# Redesigning a minibinder against urease accessory protein UreE

The binder covered a patch of UreE, a urease accessory protein from Pseudomonadota, where strands, a short helix and loops brought hydrophobic side chains together with exposed backbone. All structures and outcomes here were computed by a model, without experimental confirmation.

Target sequence: MDVITEIVGNINQFGDNTFQKDPVLLTSDQRTSPHMMISSEEGRNLRISLPRGEELDDGDILLIDAKVLVIVNAAPENLFIVQPNSSIDWAIAGFQLGNLHRPVRFTGDAMLTPVDPMVADILSKLDISYSQKKIPFSGRRVGAWGVHSHEH

Starting binder, 92 residues: NIDERLREVIEQLDWSEEDKEELLQAIEDAREDDTEEAWEKLERVLRRLGEKNGDKPYAELLIHAIRRGRRKGKSVDSIFETMLLIFEAMAQ

Folding the sequences together gives this model.
């Protein structure tokens, strides 16, 4: 069993390459877990043991086995895509989602949050635009703006 | 220890002794100087010798690891620990 204590690189930041890829499908919750046991699509068993505060990103290279890269694929999740039409609606939606203690990620042009009836009810009552898709739960997490950097 | 491991794994590459020594010298320069110039030289050596020796994909990954580690403010030793993982795969 291979133990993963650091991330070698990220395939999305590295351009075209001739490596074969063996993906590991991980949900957003799994990608934030510093210690877990996972299996790749080709049957490799891995133990993740990353430093506290590290998050696995889509495309992260976990292992190199000859010419095969074992990489993270972010699993699709059922999400609301909240795209308010005004600055005030952005503020209201952000406040309401925060008040519900729901996980939220920001992609620059939307707020993403897991599908939930309470979220749908509140957004509908506030006449705030949203849609639903099954896509990776990506984007910046609330609290990822800490003053501490673990990359020195 | 890391110096010993680097030399050991690089000696296992299917490269000429001249190319191995050139790579080892560029590595030593970057570890001793930790200057932008020394790191850029190492990247050029990796790209040239990797392509020459049929290891271009690994060379590109090594260069990526250098740039990522330096961007993240990782120590010299930490960057070379990551590079060791890549060199070990090259030697397989």
């Amino acid at each position: 069993m291979d133990v993963i204590t650091e991330i070698v690189g990220n395939i999305n930041q590295f351009g075209d390459n001739t490596f074969q890829k063996d993906p590991v499908l991980l949900t957003s919750d799994q990608r934030t877990s510093p210690h877990m046991m996972i299996s790749s699509e080709e049957g490799r068993n891995l133990r993740i043991s990353l430093p506290r505060g590290e998050e696995l990103d889509d495309g992260d290279i976990l292992l190199i086995d000859a010419k095969v890269l074992v990489i993270v694929n972010a699993a699709p999740e059922n999400l609301f895509i909240v795209q308010p039409n005004s600055s005030i609606d952005w503020a209201i939606a952000g406040f309401q989602l925060g008040n519900l203690h729901r996980p939220v990620r920001f992609t620059g042009d939307a707020m993403l949050t897991p599908v939930d009836p309470m979220v749908a009810d509140i957004l509908s009552k506030l006449d705030i635009s949203y849609s639903q898709k099954k896509i990776p739960f990506s984007g910046r997490r609330v609290g990822a703006w800490g003053v501490h950097s673990h990359e020195h | 220890n890391i110096d010993e491991r680097l030399r050991e794994v690089i000696e296992q590459l299917d490269w000429s002794e001249e190319d191995k020594e050139e790579l080892l010298q560029a590595i030593e320069d970057a570890r001793e100087d930790d200057t932008e110039e020394a790191w850029e030289k190492l990247e050029r050596v990796l790209r040239r010798l990797g392509e020459k020796n049929g290891d271009k994909p690994y060379a590109e990954l090594l260069i990526h690891a250098i740039r990522r580690g330096r961007r993240k403010g990782k120590s010299v030793d930490s960057i070379f620990e990551t590079m060791l993982l890549i060199f070990e795969a090259m030697a397989q």

The binder's fourth helix laid P57, Y58, E60, L61 and H64 over the region around target F14 and F19. Its fifth helix ran past target E6, V8 and I64. Each variant was made from, and compared with, the best design so far, called the incumbent.

## 1. L61->G and R68->P

This pair was predicted to impair binding severely, and the model could not place the binder reliably. Binder L61 had nestled against target F14, F19 and I64, while R68 hydrogen-bonded to the backbone of target I7. Glycine removes the hydrophobic side chain, and both replacements destabilize helices, so either could have been responsible.

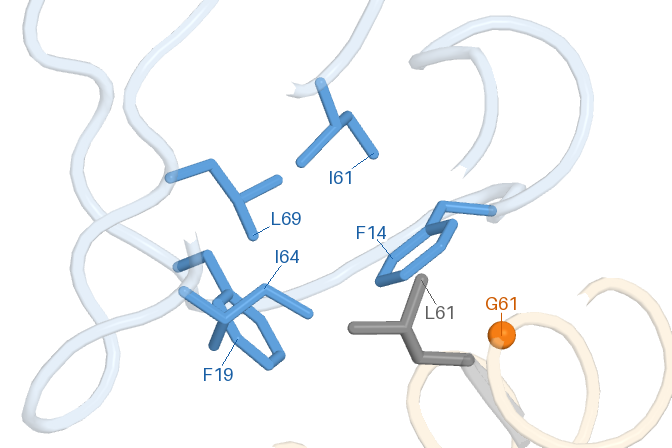
L61->G beside target F14, F19 and I64, with the old side chain gray, the new one orange and target residues blue. Throughout, dashed lines are the polar contacts of just the one model drawn; the discussion ignores those that don't recur across predictions.

## 2. E60->L and L61->G

The variant came out far behind in the prediction, with no dependable placement. Both original residues had touched target F14. A leucine at binder position 60 apparently could not make up for the one removed next door.

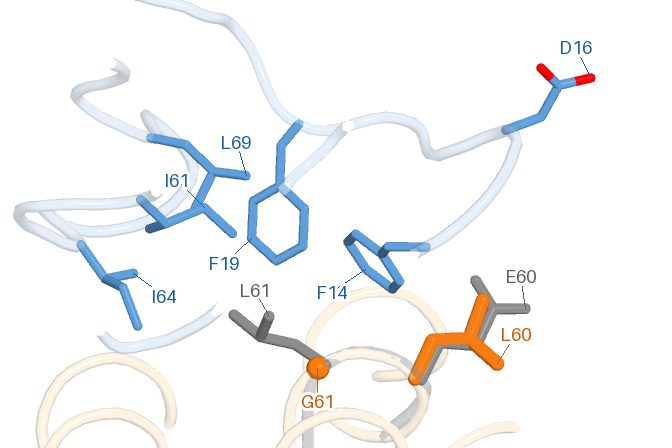
E60->L and L61->G, laid onto the incumbent's pose, near target F14, F19 and I64.

## 3. Y58->W, R68->L, K74->L and A89->F

By the model, this variant was much less likely to bind, and its position was uncertain. Binder Y58 and R68 had hydrogen-bonded to the backbone of target A66 and I7, respectively, and A89 had rested on target I64. Added hydrophobic bulk may have been a poor exchange for those specific contacts.

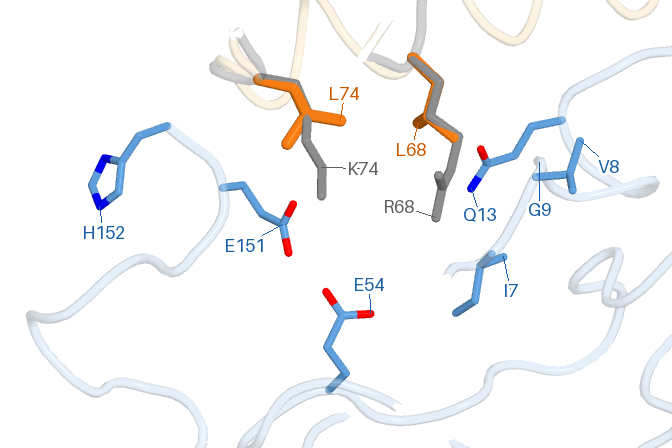
R68->L and K74->L, laid onto the incumbent's pose, near target I7, G9 and E54.

## 4. Y58->M, E81->D, I86->Y and A89->R

The prediction put this variant far behind, in a different pose. Binder M58 merely grazed target F14, whereas Y86 took over the old tyrosine's contacts with target F19 and the A66 backbone. Binder R89 hydrogen-bonded to target T18. The new bonds thus accompanied a displaced interface.

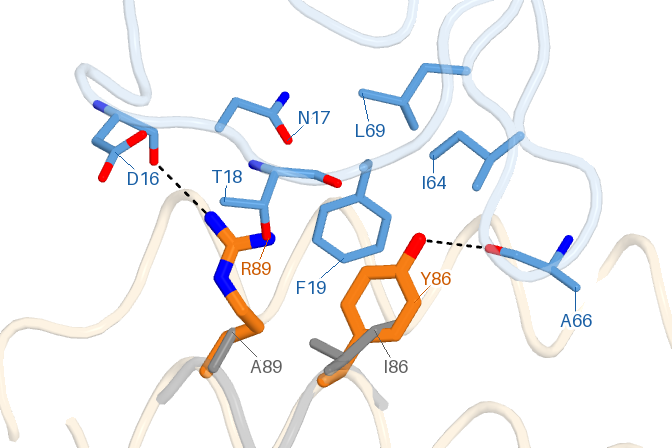
I86->Y and A89->R near target T18, F19 and A66, with the incumbent laid onto the new pose.

## 5. L61->V, H64->L, K72->Q and A89->M

Predicted binding suffered greatly, and no clear pose emerged. Binder H64 had lain against target G9, Q13 and F14 while hydrogen-bonding to the N10 backbone, a bond leucine's side chain cannot make. Valine also shortened the reach of binder position 61. Both losses were plausible causes.

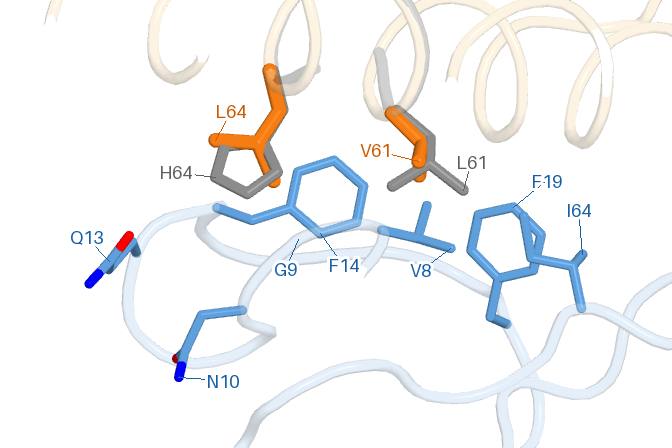
L61->V and H64->L, laid onto the incumbent's pose, near target N10, F14 and F19.

## 6. Y58->E, R71->L, G73->A and S75->Y

The model judged this variant far less likely to bind and settled on no pose. Of these binder positions, only 58 had made substantial contact. Glutamate would replace a ring with a charge beside target F19, although the edits at 73 and 75 might also have disturbed the binder's loop.

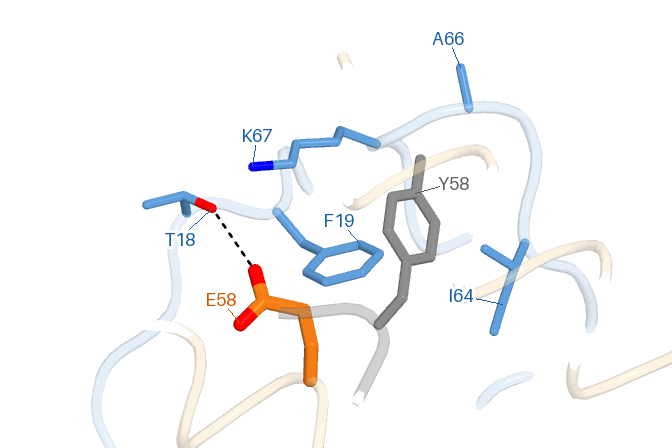
Y58->E near target F19, A66 and K67.

## 7. T82->I and L85->Q

These edits were predicted to improve binding, and the variant became the incumbent. Binder I82 gave up threonine's hydrogen bond to target E6 but lay against both E6 and V8. Glutamine at 85 contacted target I64 and hydrogen-bonded to its backbone, where leucine had leaned on E6.

Binder K74 and S78 now supplied polar partners for target E6. Target I64 gained contact with binder Y58 but lost L61 and I86. The benefit may have come from better matching of polar and nonpolar groups, though neither edit was tested alone.

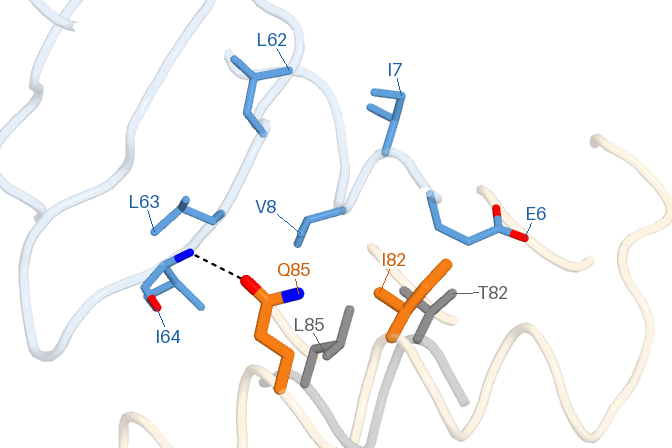
T82->I and L85->Q beside target E6, V8 and I64.

## 8. H64->L, Q85->F, I86->E and Q92->K

This set fell far behind the new incumbent in the prediction and had no trustworthy pose. It removed the binder side chains bonded to the backbone of target N10 and I64. It also introduced a charge where binder I86 had touched target V8, which probably compounded the damage.

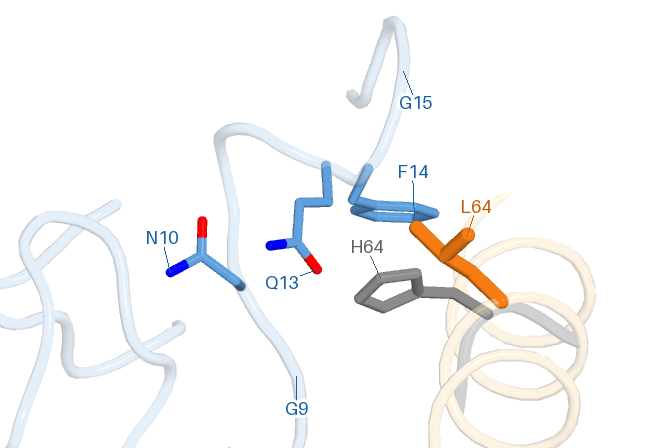
H64->L, laid onto the incumbent's pose, near target N10, Q13 and F14.

## 9. K74->N and Q92->M

The variant was less likely to bind, by the model. Binder N74 lost lysine's salt bridge to target E6. Binder M92 settled against target A66, while Y58 lost its packing there. Elsewhere, binder K72 gained a salt bridge to target E54 and R71 lost a hydrogen bond to target Q13. These mixed changes singled out no cause.

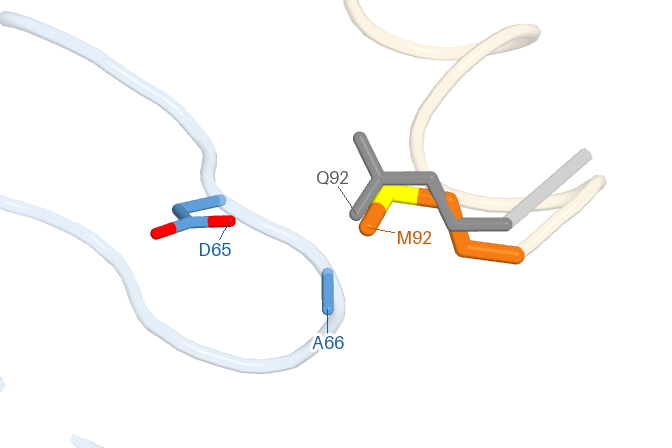
Q92->M beside target D65 and A66.

## 10. R68->F, G69->N, V76->A and S78->T

The variant came out ahead in the prediction and replaced the incumbent. Binder F68 surrendered arginine's backbone hydrogen bond but spread across target I7, G9, N10 and Q13. Binder N69, where glycine had made no steady contact, hydrogen-bonded to the backbone of target I7 and V8. The ring plausibly covered the space over G9, which lacks a side chain, while the amide took over backbone recognition.

Binder T78 touched target E6 without serine's hydrogen bond, and A76 stayed off the interface. Binder A65 gained contact with target V8 as I86 lost it, and K72 paired with target E54. All four edits were kept, their separate contributions unknown.

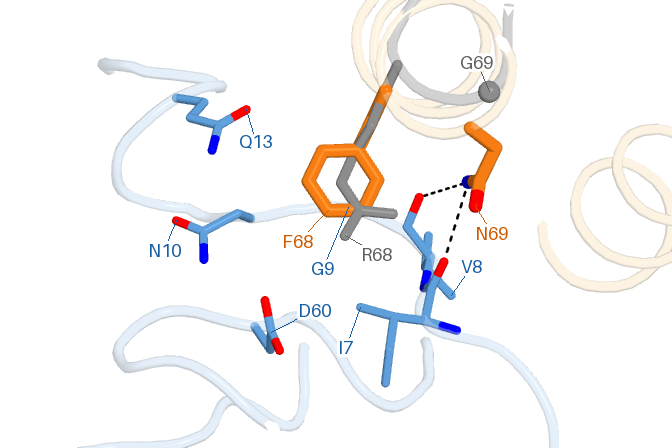
R68->F and G69->N over target I7, V8, G9 and Q13.

## 11. L46->A and K72->R

Predicted binding was essentially unchanged, so the incumbent stayed. Binder position 46 made no steady target contact either way. Arginine at 72 preserved the salt bridge to target E54, suggesting that either positive side chain could serve.

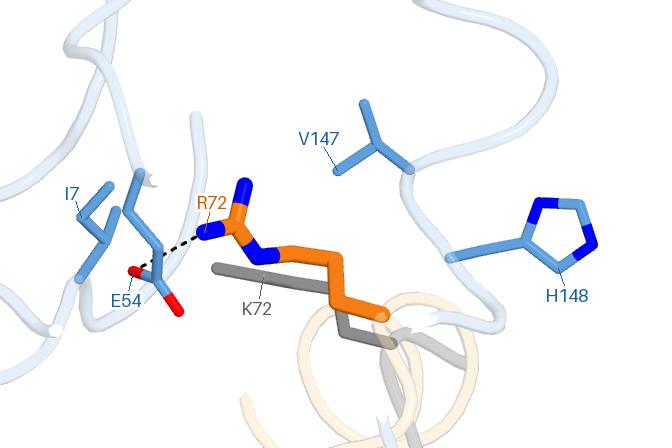
K72->R near target I7 and E54.

## 12. A65->V, F68->E, K72->L and T78->N

The model predicted a large impairment and could not locate the binder with confidence. Glutamate replaced the binder ring over target G9, and leucine removed the charge facing target E54. Valine might also have crowded target V8, which binder A65 already touched.

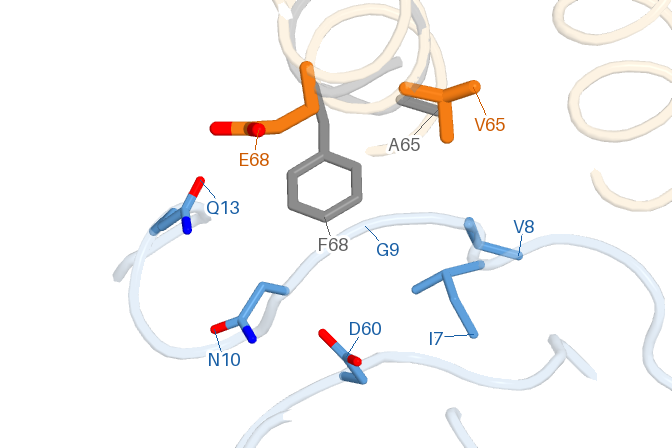
A65->V and F68->E, laid onto the incumbent's pose, near target V8, G9 and Q13.

## 13. Q85->R and I86->M

This pair finished about level in the prediction and was not kept. Binder R85 lost the backbone bond to target I64 and only brushed target V3, I4 and E6. Binder M86 reached target V8 and I64 more fully than isoleucine had, perhaps offsetting that loss.

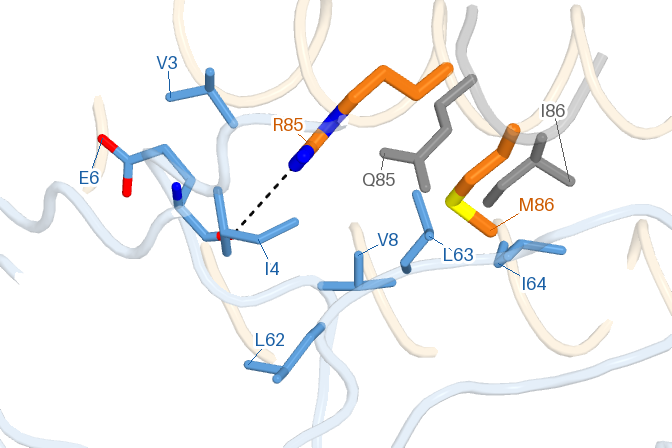
Q85->R and I86->M near target E6, V8 and I64.

## 14. K74->A and A89->I

By the model, the variant was about as likely to bind as the incumbent, which remained. Binder A74 lost the salt bridges to target E6 and E54, so these appeared dispensable here. Binder I89 kept contact with target A66 but not I64. Target I64 regained binder L61 while losing its hydrogen bond to Q85.

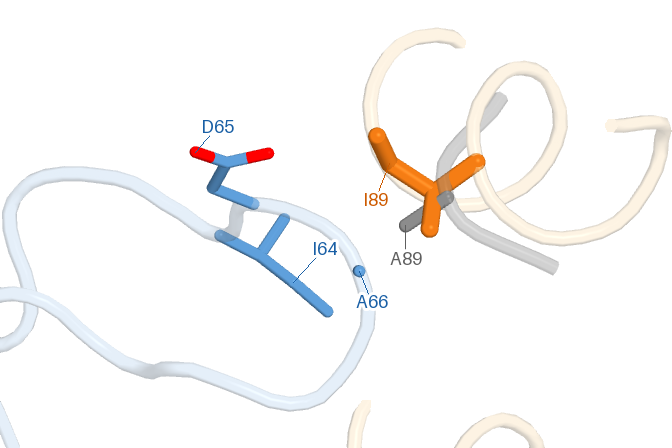
A89->I beside target I64, D65 and A66.

## 15. Y58->M, F68->M, N69->D and A89->S

These edits were predicted to impair binding greatly, and the binder moved to another site. Binder M68 lay against target S86, S87 and W90, and D69 hydrogen-bonded to S87, while M58 and S89 had no steady contacts. Losing both rings and the amide's hydrogen-bond donor probably left too little to anchor the original pose.

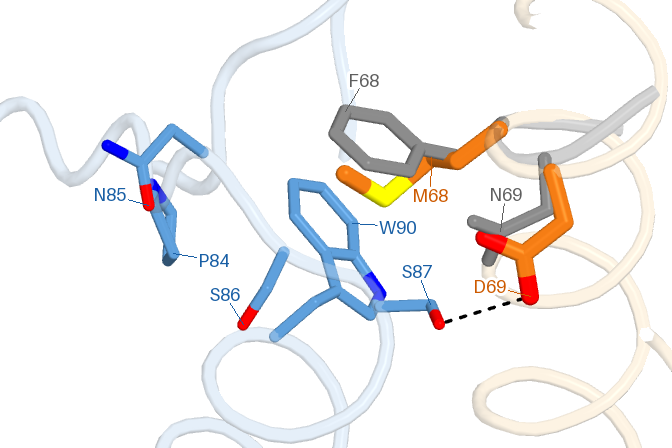
F68->M and N69->D near target S86, S87 and W90, with the incumbent laid onto the new pose.

## 16. P57->A, L61->Y, H64->S and Q85->N

The variant trailed by a wide margin in the prediction. Binder A57 still touched target F19, and Y61 extended beyond target F14 and F19 to N17, I64 and L69. However, binder S64, N85 and Y58 lacked the earlier backbone bonds to target N10, I64 and A66, respectively. Broader contact at one position apparently did not compensate.

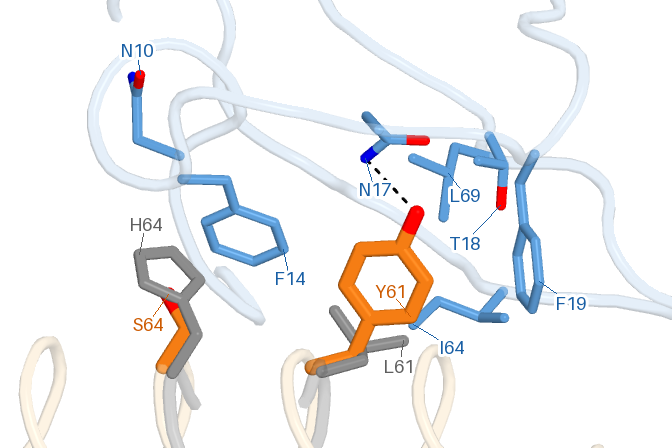
L61->Y and H64->S near target N10, F14, N17 and F19.

## What the predictions favor against UreE

Variant 10 was the best overall, far ahead of the start in the prediction and with a confidently modelled interface. It carried R68->F, G69->N, V76->A, S78->T, T82->I and L85->Q.

Final binder: NIDERLREVIEQLDWSEEDKEELLQAIEDAREDDTEEAWEKLERVLRRLGEKNGDKPYAELLIHAIRFNRRKGKSADTIFEIMLQIFEAMAQ

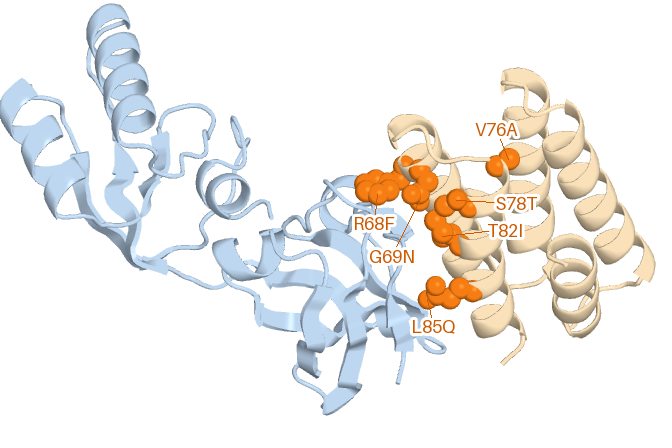
The final complex, with UreE pale blue, the binder pale orange and side chains differing from the start as orange spheres.

The predictions favored hydrophobic cover paired with hydrogen bonds to the target backbone. Around target F14 and F19, that meant an aromatic hydrogen bonder at binder 58, a medium aliphatic residue at 61 and a polar ring at 64. Every variant altering Y58, L61 or H64 fell far behind, although each carried other edits too.

Along target E6 to N10, the favored combination was a flat ring at binder 68, an amide at 69 and a hydrophobic residue at 82. Near target I64, glutamine at binder 85 served well, as did arginine accompanied by methionine at 86. Binder 72 accepted either lysine or arginine, 74 could lose its charge, and 89 tolerated alanine or isoleucine.

The predictions argued against helix-destabilizing edits at binder 61 and 68, negative charges at 58, 68, 69 or 86, and added bulk at the expense of several backbone hydrogen bonds.